Student: How does a nanobody grip a site that mixes greasy side chains, charged helices and a strand edge offering backbone hydrogen bonds?

The target is prefoldin subunit 6 from Mamiellaceae: MGSAFKSMQDKLAVESNDFQALQKDLNRSMSNRQQFVQQYNENDMVFKELEKLEEDANVFKLIGPVLIKQDLVEAKSNVGKRLEFITNETERLDKMVKSLENKQETKHREITELQKKVQALAAQQA

The starting nanobody is: QVQLVETGGGLVQAGGSLRLSCAASGRTSSIRFMAWFRQAPGTEREFVALISRGGNTYYADSVKGRFVISRDNDKNMAYLQMNSLKSEDTAIYYCGAVTKGFKSDGEIYIAFDYWGQGTQVTVSS

Folding the sequences together gives this model.
């Protein structure tokens, strides 16, 4: 086999590995995004229920064996800030997913072009 | 649609004991937590003890080791056994109930949506 054929096969292997790494990163980012969507839904429900409470309501937070008295205004603010953080993280992940999809599309085109060249070279040598 | 009625208050000497009872009626199957609070003149209502439907108990630091909360789910009753009473324990004791809990990120927010009328406990020196 010629040096050019071996070189193209080596490049194709590298690009294929890069494509698989991009797919792994994309899957991880999409999974993380879905977790934030679920967290948003849970926190939004808490926020709406806190909004329904009277100003003088006795609110507590139960964490394992510990009961902590909550100021209602502060509790609403903290949950609201959590919702804002989740929204920002979801937007960051949306941008990351788009970036990874673009990189993966570029790699796919590069792999497809290399595959055609390898096939053409192999057919000349058959 | 839950009603709460406290009984068992009264006058007791310091070092003595008293047992409070709270009877719940109405839609009692929705009660997730029952609790005791107290209020002395000129102060805000103060948490004393809380018990879950499953029997887990929580106490204010000021009463730990002296007070015992318990409940009878079949009779819809909660009890507060108060031992080694001090003059600082003088207050109106309120029974409270929680029918709603709001879970987020492994934390549970609870709000007391039902209260009794209260029962007076007076501890003389």
């Amino acid at each position: 086999m010629g040096s050019a054929f071996k070189s193209m096969q080596d490049k194709l292997a590298v690009e294929s590995n890069d494509f698989q790494a991009l797919q792994k990163d994309l899957n991880r980012s999409m999974s993380n995004r879905q977790q934030f969507v679920q967290q948003y839904n849970e926190n939004d429900m808490v926020f709406k229920e806190l909004e329904k409470l009277e100003e003088d309501a006795n609110v507590f937070k139960l964490i394992g064996p510990v009961l902590i008295k909550q100021d209602l205004v502060e509790a609403k603010s903290n949950v609201g800030k959590r919702l804002e953080f989740i929204t920002n993280e979801t937007e960051r992940l949306d941008k990351m997913v788009k970036s990874l999809e673009n990189k993966q599309e570029t790699k796919h085109r590069e792999i497809t072009e290399l595959q055609k060249k390898v096939q053409a070279l192999a057919a000349q040598q058959a | 649609q839950v009603q709460l009625v406290e009984t068992g208050g009264g006058l007791v000497q310091a070092g003595g004991s008293l047992r409070l009872s709270c009877a719940a009626s109405g839609r009692t199957s929705s009660i997730r937590f029952m609790a005791w609070f107290r209020q002395a003149p000129g102060t805000e209502r103060e948490f004393v003890a809380l018990i879950s439907r499953g029997g887990n108990t929580y106490y204010a630091d000021s009463v730990k080791g002296r007070f015992v909360i318990s409940r009878d789910n079949d009779k819809n009753m909660a009890y507060l056994q108060m031992n080694s009473l001090k003059s600082e324990d003088t207050a109106i004791y309120y029974c409270g109930a929680v029918t709603k809990g709001f879970k987020s990120d492994g934390e549970i927010y609870i709000a007391f949506d039902y209260w009794g009328q209260g029962t007076q406990v007076t501890v003389s020196s």

Tutor: We can compare mutants, though every structure and outcome here is computed, not measured. Numbering runs sequentially along each chain, without an antibody scheme.

Student: What does K103→M do? That CDR3 lysine only grazes target E42 and V46.

Tutor: It ranks worse than the start and cannot be placed reliably. Perhaps it misses the positive charge near E42, or methionine is too greasy here.

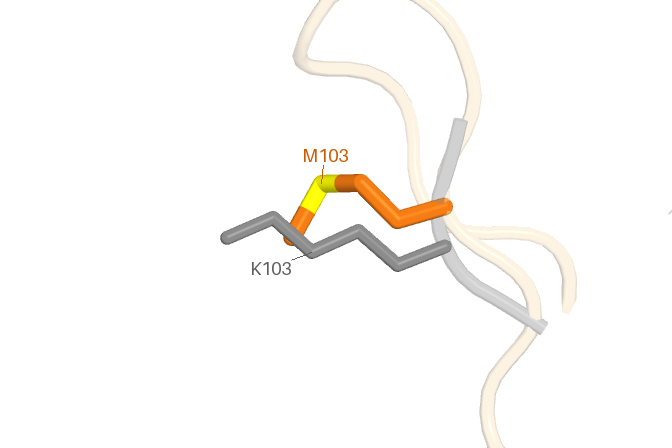
K103→M, old side chain gray and new orange, with no target residue (blue elsewhere) near enough to draw. These views use one predicted model apiece and draw its polar contacts as dashes; a bond that most other predictions lack is treated as absent in the text.

Student: And S104→E, E107→D and I108→Y together? S104 hydrogen-bonds to target N43 and R82, E107 forms salt bridges with target K61 and R82, and I108 pairs backbones with target L62.

Tutor: Predicted binding is worse, and the pose is uncertain. Those polar links may depend on side-chain length, but no swap is isolated.

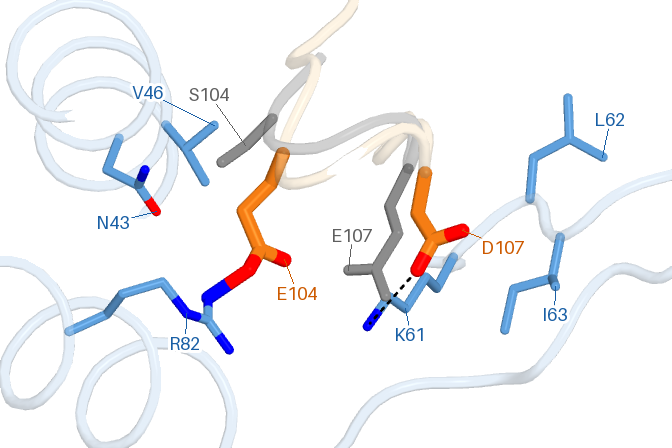
E107→D and S104→E, with target N43, V46, K61 and R82.

Student: What about F33→L, F102→Y and I110→D? F33 in CDR1 touches target L62, F102 meets target V46 and E49, and I110 lies against target F60, their backbones hydrogen-bonded.

Tutor: This mutant ranks far worse, with no dependable structure. Burying a charge against F60 could be costly, though the other swaps may contribute.

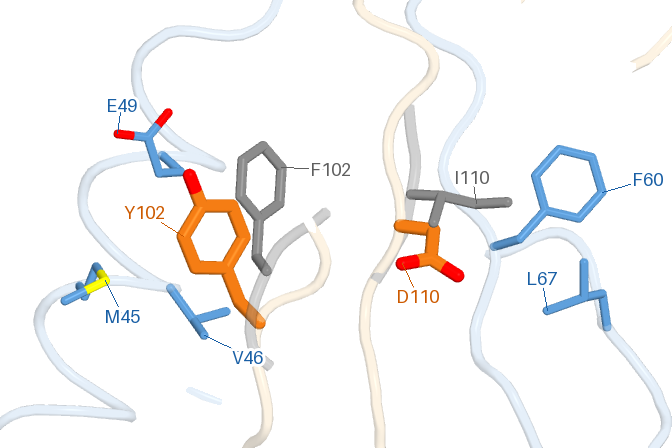
F102→Y and I110→D, with target V46, E49 and F60.

Student: Suppose we combine K103→S, I108→L and A111→V? K103 skims target E42 and V46, I108 bonds to target L62's backbone, and A111 touches target L53.

Tutor: That ranks better and becomes the best design so far. The contacts persist, and L108 adds side-chain contact with L62. Improved hydrophobic fit is plausible, but the credit cannot be divided. Evidently position 103 can do without a charge in this combination.

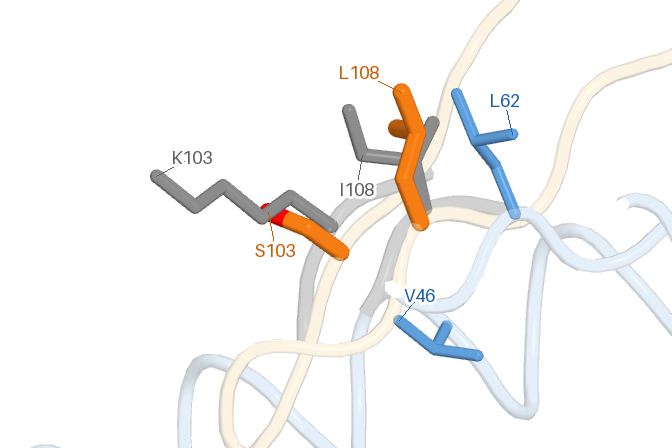
I108→L and K103→S, with target V46 and L62.

Student: From there, what about I110→H, V111→T and F112→L? I110 contacts target F60 and L67, V111 meets target L53, and F112 touches F60 while pairing backbones with target N58.

Tutor: They are predicted to destabilize the complex greatly, leaving its geometry unclear. Together they probably erode the nonpolar cover around F60.

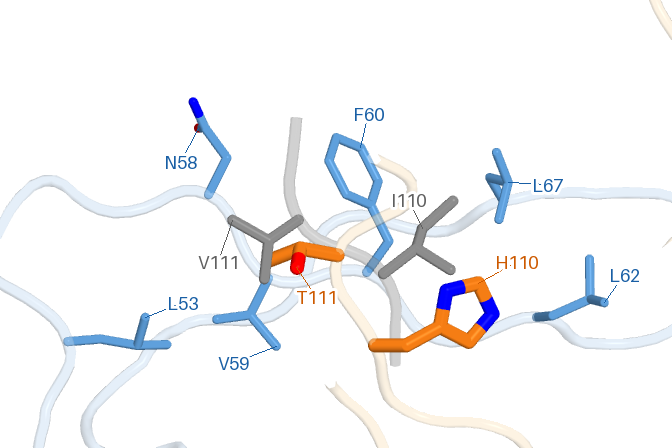
I110→H and V111→T, with target L53, F60 and L67.

Student: And Y58→G in CDR2, where the ring rests against target L62 and P65?

Tutor: It ranks worse. Glycine just brushes P65 and loses L62, so the ring seems to supply useful packing.

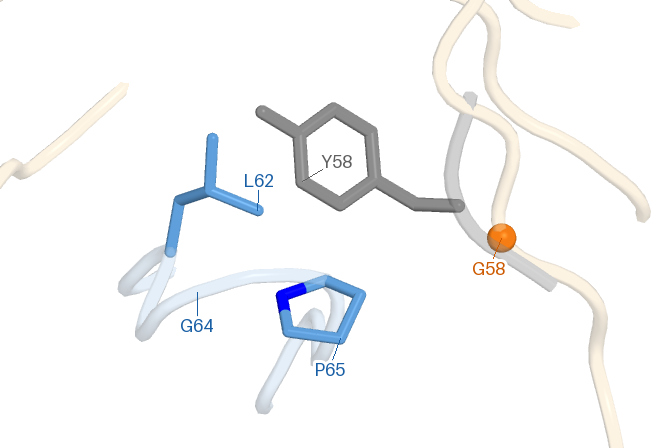
Y58→G, with target L62, G64 and P65.

Student: How does I110→L fare, given isoleucine's contacts with target F60 and L67?

Tutor: The ranking is about level, so isoleucine stays. Leucine keeps the backbone bond to F60 but loses the side-chain packing, and binder F33 leaves target L62. The contacts don't explain why this costs so little.

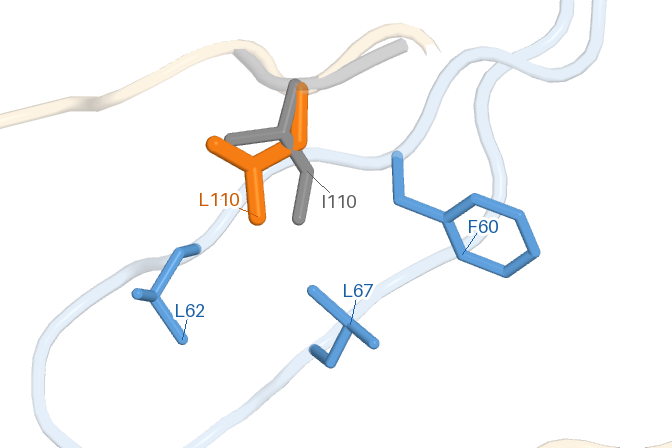
I110→L, with target F60, L62 and L67.

Student: And I110→E, against that same target F60 and L67?

Tutor: It is predicted to bind far worse, and no trustworthy pose emerges. A carboxylate would presumably shed water there without finding a compensating partner.

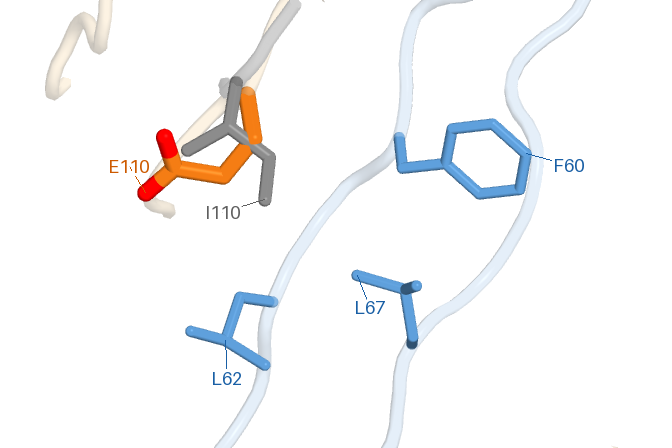
I110→E, with target F60, L62 and L67.

Student: What about F102→Y alone? The phenylalanine lies against target V46 and E49.

Tutor: This mutant ranks worse. Tyrosine touches the same residues, so contacts offer no explanation; its hydroxyl may be awkward to accommodate.

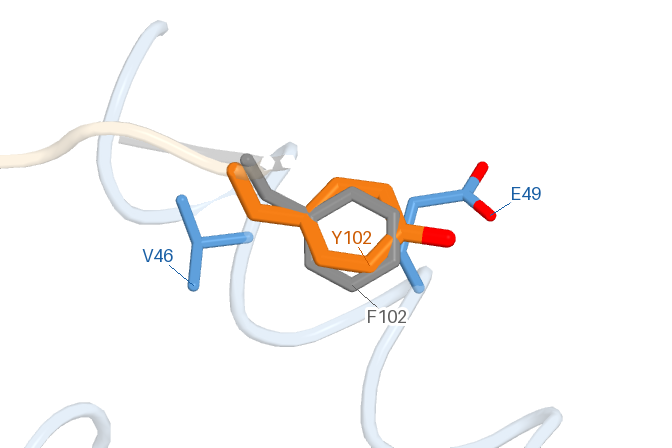
F102→Y, with target V46 and E49.

Student: And L108→F? Leucine meets target L62 through both backbone and side chain.

Tutor: Predicted binding worsens. Both interactions survive, leaving the cause unclear, though a rigid ring may fit less comfortably.

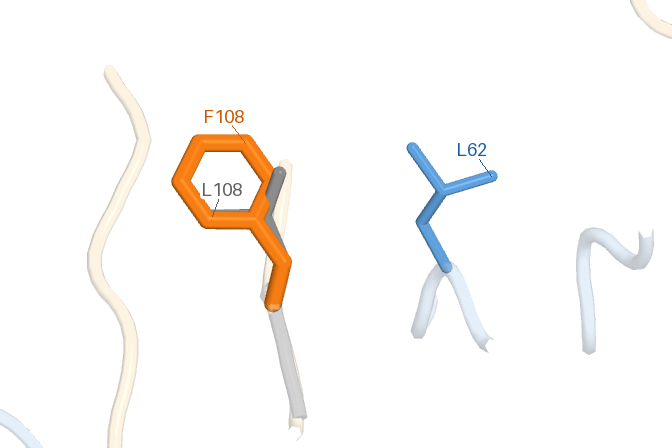
L108→F, with target L62.

Student: What happens with Y109→W in CDR3? Tyrosine touches target V46, K61 and Q70.

Tutor: It is predicted to stabilize the complex and joins the best design so far. Tryptophan keeps those neighbors and also reaches target L50, V59, A75 and V79. Its larger ring apparently fills a hydrophobic hollow between helices and strand. That seems to outweigh losing binder S104's hydrogen bond to target N43 and binder E107's salt bridge to target R82.

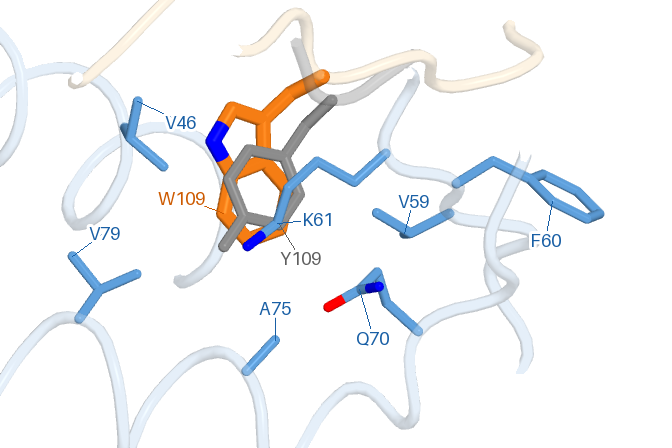
Y109→W, with target V46, V59, K61, Q70, A75 and V79.

Student: With tryptophan in place, what about reverting L108→I beside target L62?

Tutor: It ranks about the same, and leucine stays. Isoleucine makes both the backbone bond and the side-chain contact, so either isomer appears adequate here.

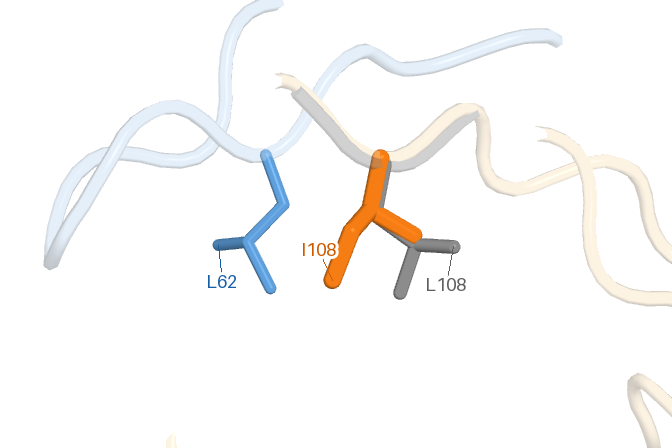
L108→I, with target L62.

Student: How about L50→R, D105→G and V111→I? Binder L50 in CDR2 touches target L67, D105 bonds with target E42, N43 and R82, and V111 meets target L53 and V59.

Tutor: The combination ranks far worse, without a reliable placement. A charge beside L67, a lost salt bridge to R82 or crowding near L53 could each be responsible.

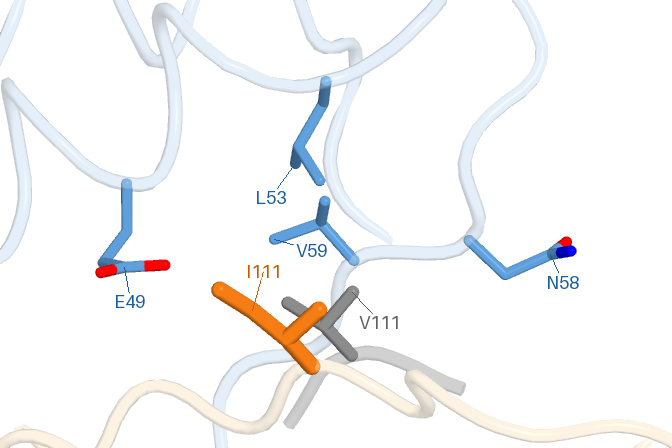
V111→I, with target E49, L53, N58 and V59.

Student: And I110→Q? Isoleucine now sits against target F60 and L62.

Tutor: Predicted binding is far worse. The backbone bond remains, but the side-chain packing disappears, and binder F47 and Y58 lose target F60 and L67 respectively. Since leucine is tolerated despite losing packing, polarity is the likelier problem, even without a charge.

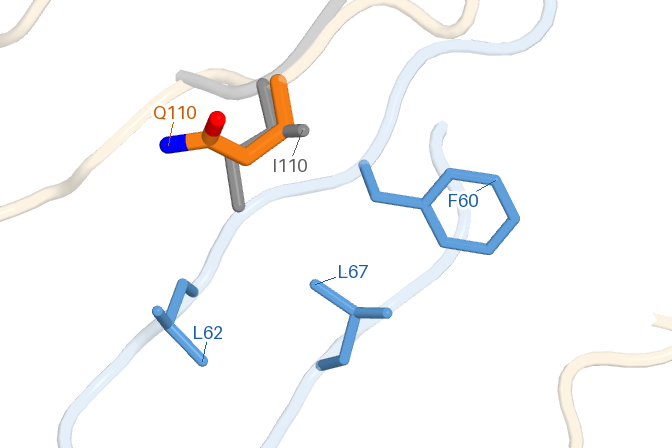
I110→Q, with target F60, L62 and L67.

Student: What does F112→Y do, where the ring leans on target F60?

Tutor: It is predicted to destabilize the complex severely, and its contacts cannot be assigned. The added hydroxyl may lack room or a hydrogen-bond partner.

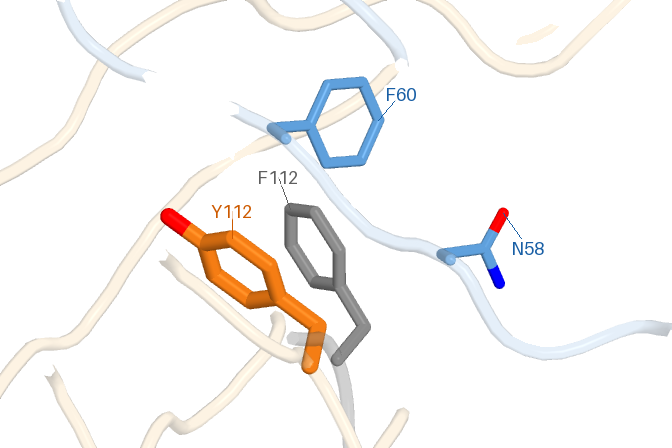
F112→Y, with target N58 and F60.

Student: And V111→T alone, beside target L53 and V59?

Tutor: The ranking hardly moves, so valine stays. Threonine keeps L53 and loses V59; its similar branched shape may suffice. This suggests that I110→H or F112→L mattered more in the earlier triple mutant.

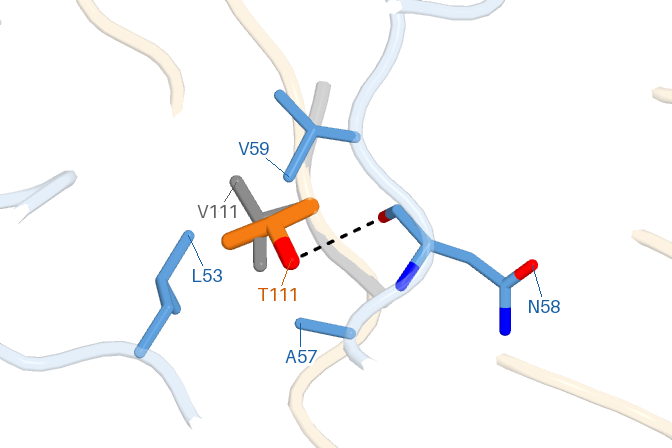
V111→T, with target L53, A57, N58 and V59.

Student: What about F102→L? The ring currently contacts target E49.

Tutor: It ranks better and is kept. Leucine touches target M45 as well as E49, while binder K100 gains a salt bridge to E49, albeit near the like charge of target K52. A few contacts elsewhere lapse, including binder V111 with target V59. The smaller nonpolar side chain may let the loop settle more favorably against the helix.

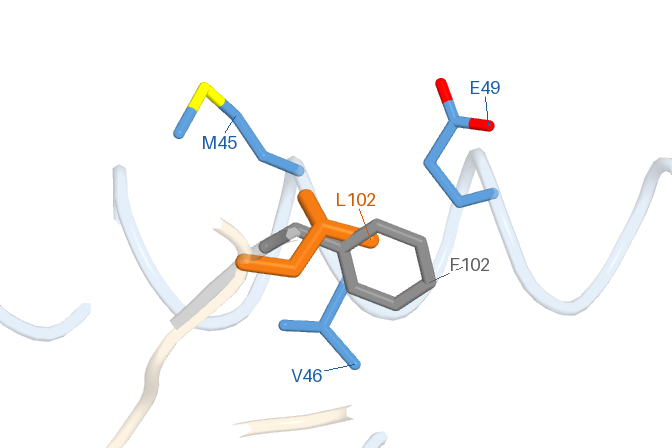
F102→L, with target M45, V46 and E49.

Student: Which design is best overall?

Tutor: The one carrying F102→L, K103→S, I108→L, Y109→W and A111→V. It ranks far better than the start, with a confidently predicted interface.

Its sequence is: QVQLVETGGGLVQAGGSLRLSCAASGRTSSIRFMAWFRQAPGTEREFVALISRGGNTYYADSVKGRFVISRDNDKNMAYLQMNSLKSEDTAIYYCGAVTKGLSSDGELWIVFDYWGQGTQVTVSS

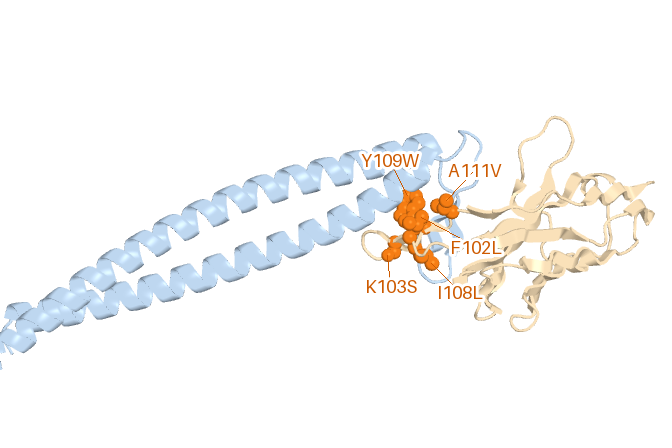
The final complex, target pale blue and binder pale orange, with side chains that differ from the start as orange spheres.

Student: So what does this target want from a binder?

Tutor: The predictions favor a CDR3 that pairs with the target strand, with leucine or isoleucine at binder positions 108 and 110 bonding to the backbone of target L62 and F60. Between them, tryptophan at 109 reaches the hydrophobic hollow. Leucine suits 102, valine or threonine suits 111, and phenylalanine suits 112.

Binder F33, F37, F47, L50 and Y58 cover the greasy face formed by target F60, L62 and L67. Around it, binder K100, D105 and E107 form salt bridges with target E49, R82 and K61 respectively.

The predictions argue most strongly against polar or charged side chains at 110 and a hydroxyl on the ring at 112. They also disfavor tyrosine at 102, an aromatic ring at 108 and removing the ring at 58.